# Side-chain swaps in a nanobody against Colicin-D

The target is Colicin-D: MSMDLINLARRFSNSVVSAEAFADTYIAQWSNERDTDRLKHDETNISECASSIFVLADSFNPDANRRESELDEKHLKLEVQSTLRKFNLD

The starting nanobody, numbered sequentially along its chain: EVQLVESGGGVVQPGGSLRLSCAASGFTFSSYAMYWYRQAAGIERELIATISRSGTTDYVDSVKGRFTISRDNSENTMYLQMNSLRAEDTGLYYCARMPPGPSGSFYWGQGTLVTVSS

This is the structural model for those sequences.
Amino acid sequence: MSMDLINLARRFSNSVVSAEAFADTYIAQWSNERDTDRLKHDETNISECASSIFVLADSFNPDANRRESELDEKHLKLEVQSTLRKFNLD
Amino acid sequence: EVQLVESGGGVVQPGGSLRLSCAASGFTFSSYAMYWYRQAAGIERELIATISRSGTTDYVDSVKGRFTISRDNSENTMYLQMNSLRAEDTGLYYCARMPPGPSGSFYWGQGTLVTVSS
Repeated sequence: MSMDLINLARRFSNSVVSAEAFADTYIAQWSNERDTDRLKHDETNISECASSIFVLADSFNPDANRRESELDEKHLKLEVQSTLRKFNLD
Repeated sequence: EVQLVESGGGVVQPGGSLRLSCAASGFTFSSYAMYWYRQAAGIERELIATISRSGTTDYVDSVKGRFTISRDNSENTMYLQMNSLRAEDTGLYYCARMPPGPSGSFYWGQGTLVTVSS
């Protein structure tokens, strides 16, 4: 469940998946787990990490005209890597 | 009105192939990531493949190397090529569009049934 989300983030952190595919997949998987009420079954540490990464993925914009509050690929990767380390899930 | 219509499901032998289609209407197809999900009896629906606006893809491990998602923006259609089918691939296959904004709901098709049996 949320470990699937953490493992997706690890693949992105290790450059195994593109930023665009990561963000789109992460948002879809997170939303599906929310809608099927599966997010509530995770350990607090994992749940907080997954929710923090959702905010990052949702802020990603691959287009050059992105707003100041949006992340490009480089900053998305740095923030995801930092978040995984913060929660000891890297 | 957003509509997604799946087609191409059927009965196939193990090792066989099927190609699913998802015809989209009611929105600017090229502006959205698209998804395939599947649901076997008694199991919750699972995301199996993602294709982004630019055509980049991701797959769940159980289908990597066997399934290929693609899109044709000029035809407003997404595809799933399924090769080397297995009994565990049996289920109802749905196409989906990404929710508009962080609190939006997915748009789902009605599903197309894939049965892999000897």

All structures and effects on binding described here are computed rather than measured.

## S103G

What happens when S103, in the binder's CDR3, becomes glycine? The swap is predicted to be tolerated, with binding about the same. Neither residue keeps a steady hold on the target, and although neighboring P102 loses its backbone hydrogen bond to target R34, that appears to cost little. The starting design remains the baseline.

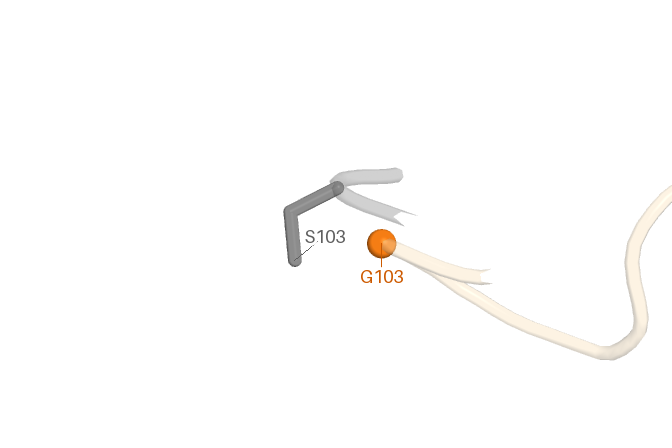
S103G, with the old side chain in gray and the new in orange; target residues, blue in close-ups, are too distant to be drawn here. Here and below, any dashes link polar atoms that lie close in one sampled model; the description keeps to bonds found in a majority of the models.

## T56K

How does a lysine fare in place of T56 in the binder's CDR2? This mutant is predicted to bind far worse. The threonine only grazes target S18, E20 and A21, and with lysine no reliable bound arrangement emerges. A positive charge might seem a good partner for E20, but the long side chain probably lacks room. T56 stays.

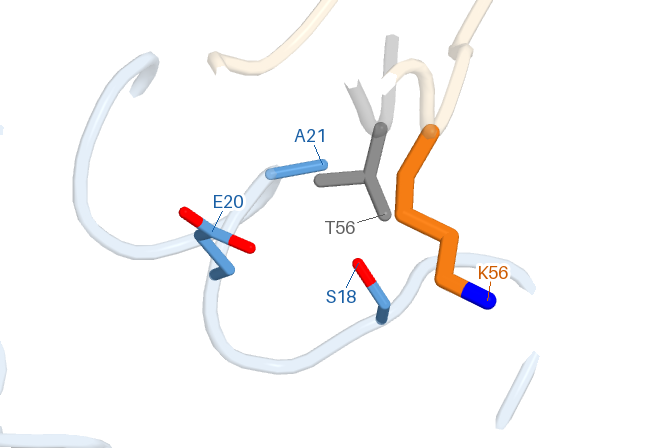
T56K beside target S18, E20 and A21.

## T56V

And if the binder's T56 becomes valine, which has nearly the same shape? The swap is predicted to be severely damaging, and it is set aside. The light contact with target S18, E20 and A21 gives way to a complex that cannot be modelled with confidence. Valine has a methyl where threonine has a hydroxyl, which suggests that polarity matters here.

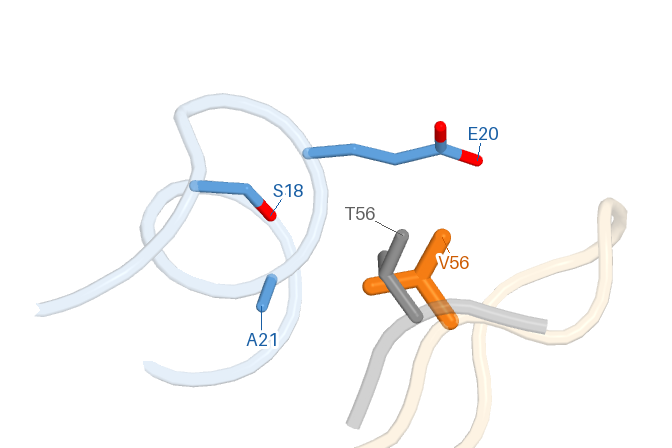
T56V with target S18, E20 and A21.

## T50E

What does glutamate do in place of the binder's T50, also in CDR2? T50E is predicted to bind far worse than the baseline and is dropped. Threonine rests against target D24 and T25 and hydrogen-bonds to T25, whereas the mutant has no convincing placement. A likely reason is that glutamate pushes a longer, negative side chain toward the already negative D24.

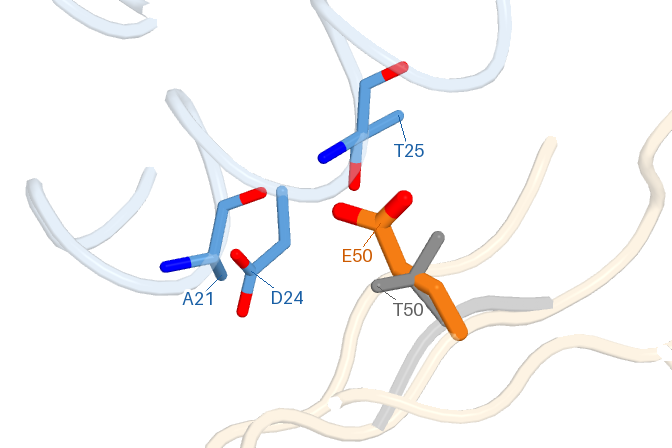
T50E laid onto the earlier design's pose, with target A21, D24 and T25.

## G104H

What follows when G104 in the binder's CDR3 becomes histidine? The mutant is predicted to bind better. Glycine only brushes target R34. Histidine lies against target I27 and F54, hydrogen-bonds to target D58, and bonds to R34 through its backbone. A flat ring with polar nitrogens plausibly suits this patch, where hydrophobic groups sit beside a carboxylate.

Elsewhere, binder T56 gains a hydrogen bond to target S18, while binder S52 and P102 lose theirs to target D24 and R34, respectively. G104H joins the baseline.

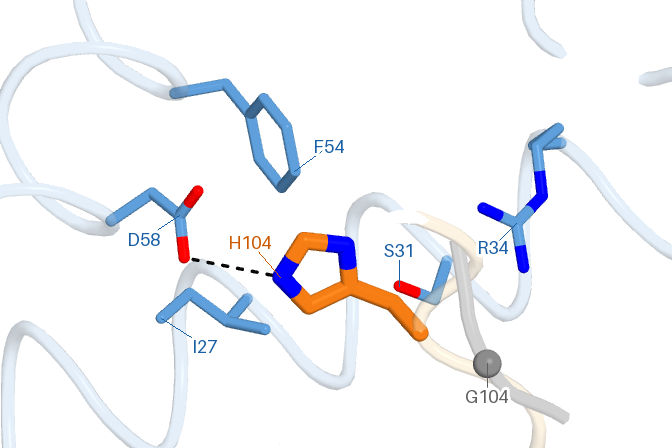
G104H among target I27, S31, R34, F54 and D58.

## Y35H

Can histidine stand in for Y35 in the binder's CDR1? Y35H is predicted to be highly damaging. Tyrosine packs against target D24 and A28 and hydrogen-bonds to the D24 backbone; with histidine, the binding geometry becomes uncertain. The shorter side chain presumably cannot reach as far as the tyrosine hydroxyl does. The baseline keeps Y35.

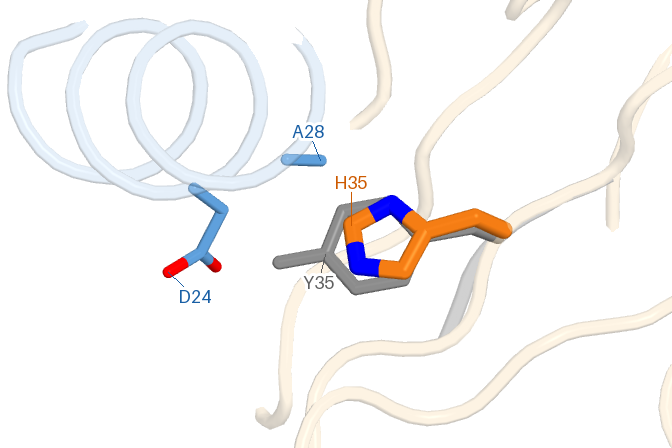
Y35H next to target D24 and A28.

## S52F

What about phenylalanine for S52 in the binder's CDR2? Compared with the baseline, this mutant is predicted to bind far worse, so serine stays. S52 sits against target E20, and its replacement leaves no trustworthy model of the complex. A large nonpolar ring is probably too much for this close, acidic spot.

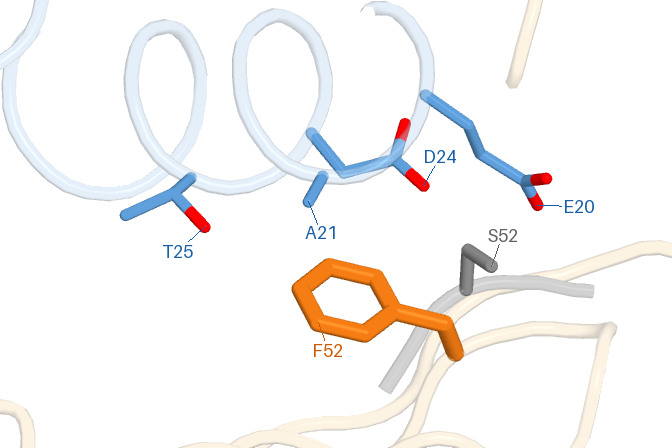
S52F with target E20, A21, D24 and T25.

## T56S

How does the binder respond when T56 becomes serine? The swap is predicted to be advantageous. Contacts at the position itself do not explain this, since threonine's hydrogen bond to target S18 disappears and serine only skims S18, E20 and A21. However, binder S52 gains hydrogen bonds to target D24 and the E20 backbone, and binder M98 now meets target S31.

Shedding a methyl while keeping the hydroxyl may let CDR2 settle more comfortably. A preference for small and polar would also fit the lysine and valine results. The baseline now carries T56S and G104H.

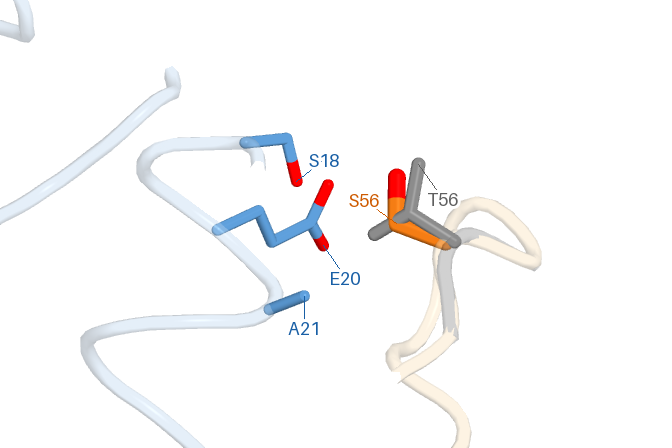
T56S alongside target S18, E20 and A21.

## S52F with S56 in place

Does the binder's S52F swap behave differently with serine at position 56? It is again predicted to be severely damaging. S52 now both touches target E20 and hydrogen-bonds to its backbone and to target D24. A phenyl ring cannot supply such bonds, and the mutant cannot be placed reliably. The baseline is unchanged.

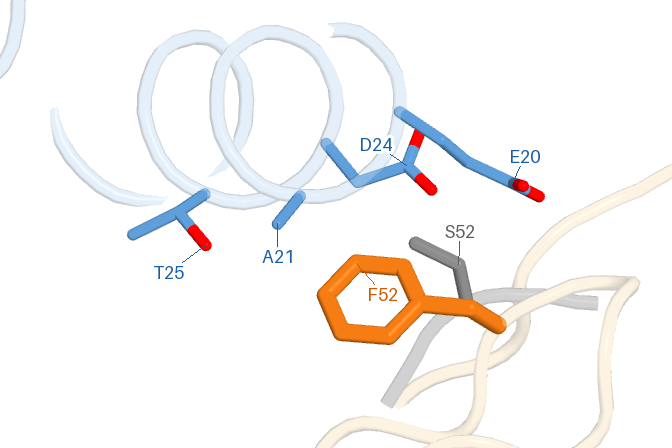
S52F in the S56 background, with target E20, A21, D24 and T25.

## A33H

What if A33 in the binder's CDR1 becomes histidine? The mutant is predicted to bind much worse and is left behind. Alanine's methyl lies against target D24, while histidine yields no dependable docked structure. When so short a side chain already reaches the target, there is probably little space for a ring.

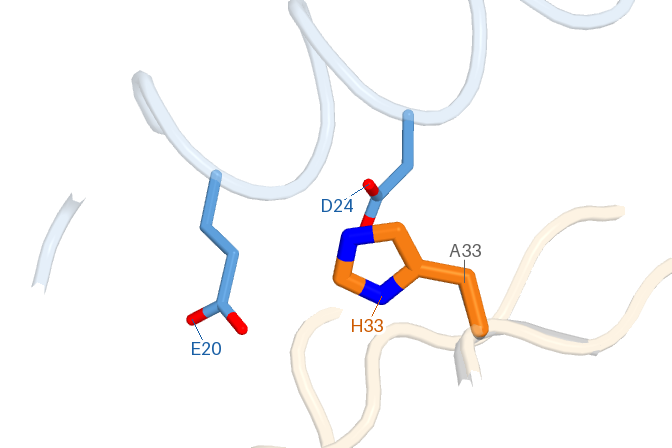
A33H laid onto the earlier design's pose, near target E20 and D24.

## H104G

What comes of returning the binder's H104 to glycine? The reversal is predicted to be damaging. Glycine makes no lasting contact, giving up the packing against target I27 and F54 and the hydrogen bonds to target R34 and D58. Binder M98 and F106 also lose touch with target S31 and N32, respectively, hinting that this position influences the rest of CDR3. H104 is retained.

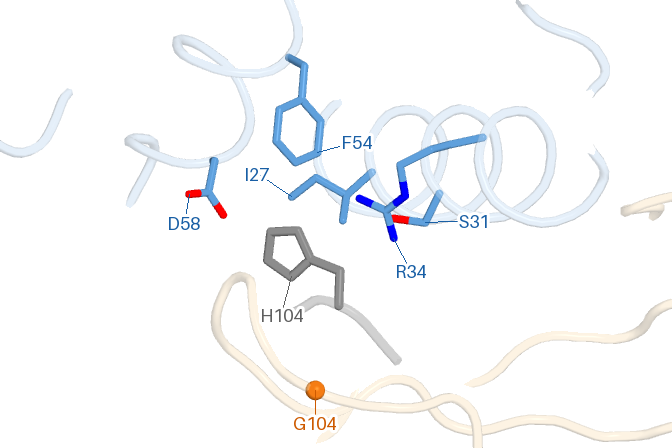
H104G with target I27, S31, R34, F54 and D58.

## H104M

Could methionine take the place of the binder's H104? H104M is predicted to bind worse, so histidine stays. Methionine looks like a natural match for target I27 and F54, yet it holds none of histidine's contacts. Binder L47 gains packing against target A28, but M98 and F106 suffer the same losses as with glycine. Flexible hydrophobic bulk apparently is not enough.

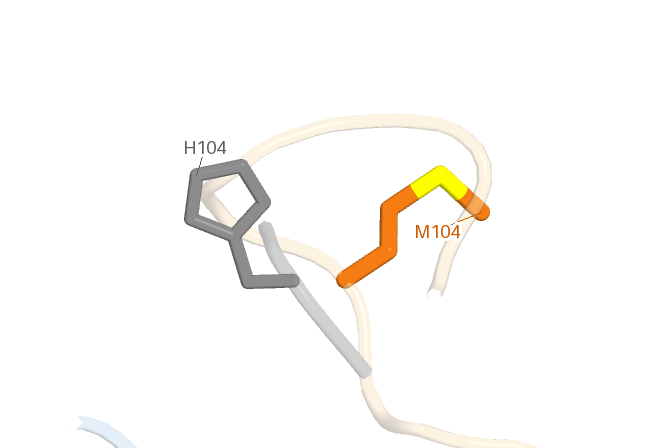
H104M, with the old binder laid onto the new pose and no target residue close enough to draw.

## F29V

What is the effect of valine in place of F29 in the binder's CDR1? This swap is predicted to be advantageous. Neither side chain steadily touches the target, so the effect is presumably indirect. Binder R45 gains a backbone hydrogen bond to target R38, and binder L47 meets target A28. Meanwhile, binder T50 loses packing against target D24 and T25, as does binder M98 against A28. These mixed shifts offer no clear explanation. F29V enters the baseline alongside T56S and G104H.

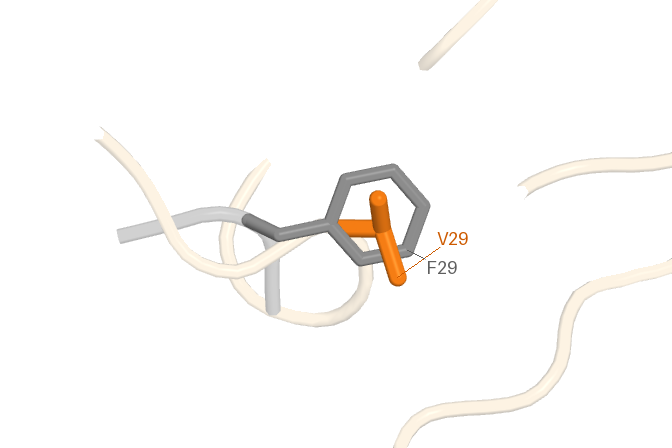
F29V, with no target residue near enough to be shown.

## H104G with V29 in place

How does the binder's H104G swap fare on this baseline? Once more it is predicted to bind worse, and it is not kept. Histidine here contacts target I27, F54 and D58, with backbone hydrogen bonds to target S31 and R34; glycine merely grazes R34. Binder R45 and S103 also lose backbone hydrogen bonds to target R38 and R34, respectively, and binder F106 parts from target N32.

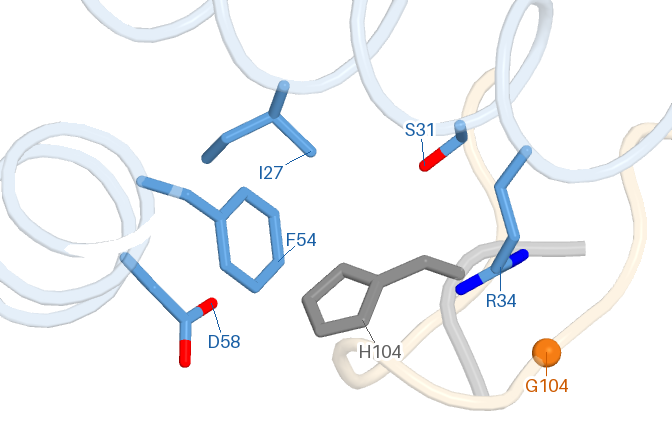
H104G in the V29 background, with target I27, S31, R34, F54 and D58.

## H104A

And alanine in place of the binder's H104? It is predicted to be tolerated, about level with the baseline. Yet alanine keeps none of histidine's contacts. Binder Y37 and S103 lose hydrogen bonds to target A28 and R34, respectively, and binder F106 leaves target N32, while binder M98 picks up target D24.

The contacts do not account for this outcome. Perhaps alanine restrains the loop more than glycine does, without methionine's need for space, in which case histidine's side-chain contacts matter less than they appear to. The baseline keeps H104.

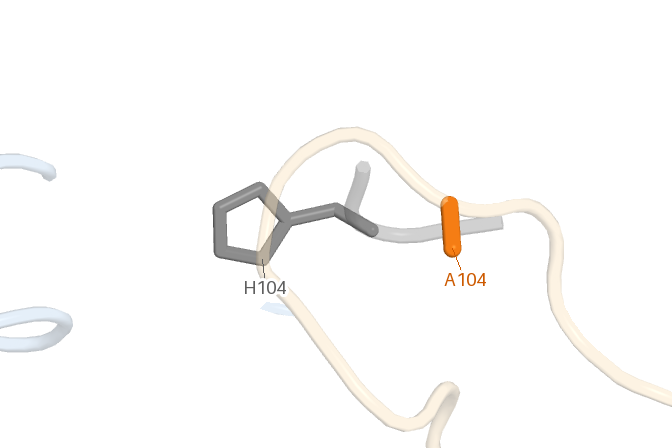
H104A, with the old binder laid onto the new pose and no target residue within drawing range.

## R53N

What happens when R53 in the binder's CDR2 becomes asparagine? The mutant is predicted to bind worse. Arginine forms a salt bridge with target D63, whereas the shorter, neutral asparagine only brushes target E20. Binder S54 also loses its backbone hydrogen bond to E20, and binder L47 its packing against target A28. Reach and positive charge both seem useful here, and R53 stays.

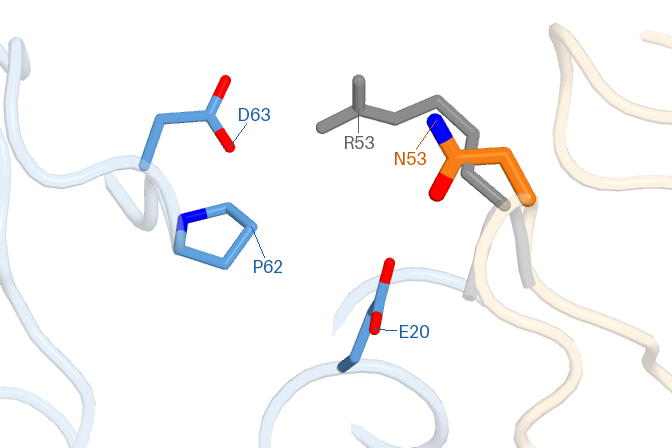
R53N with target E20, P62 and D63.

## F29V, T56S and G104H together

The best design overall carries these three swaps and is predicted to bind far better than the start.

Its sequence is: EVQLVESGGGVVQPGGSLRLSCAASGFTVSSYAMYWYRQAAGIERELIATISRSGSTDYVDSVKGRFTISRDNSENTMYLQMNSLRAEDTGLYYCARMPPGPSHSFYWGQGTLVTVSS

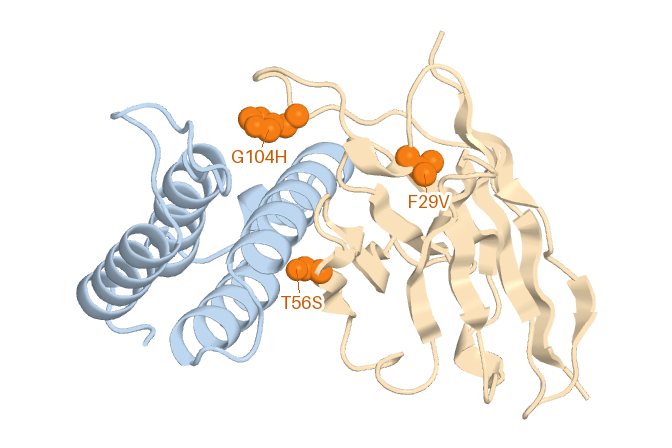
The whole final complex, with the target in pale blue, the binder in pale orange, and the F29V, T56S and G104H side chains as orange spheres.

So what does Colicin-D want from a binder? Around target E20, D24 and T25, the predictions favor small binder side chains: alanine at 33, and hydroxyl-bearing T50, S52 and S56. They favor longer ones where there is a gap to span, with binder Y35 reaching the target's D24 backbone and binder R53 pairing with target D63. At binder position 104, near target I27 and F54, histidine and alanine do about equally well, and away from the interface valine is preferred to phenylalanine at 29.

The modelled interface also rests on binder Y37, E44, R45, L47, M98 and F106 along the target's helical stretch from T25 to R38, and on a salt bridge from binder D58 to target R11, though no mutant tests these positions. The predictions argue against bulk at binder positions 33 and 52, glutamate at 50, lysine or valine at 56, histidine at 35, asparagine at 53, and glycine or methionine at 104.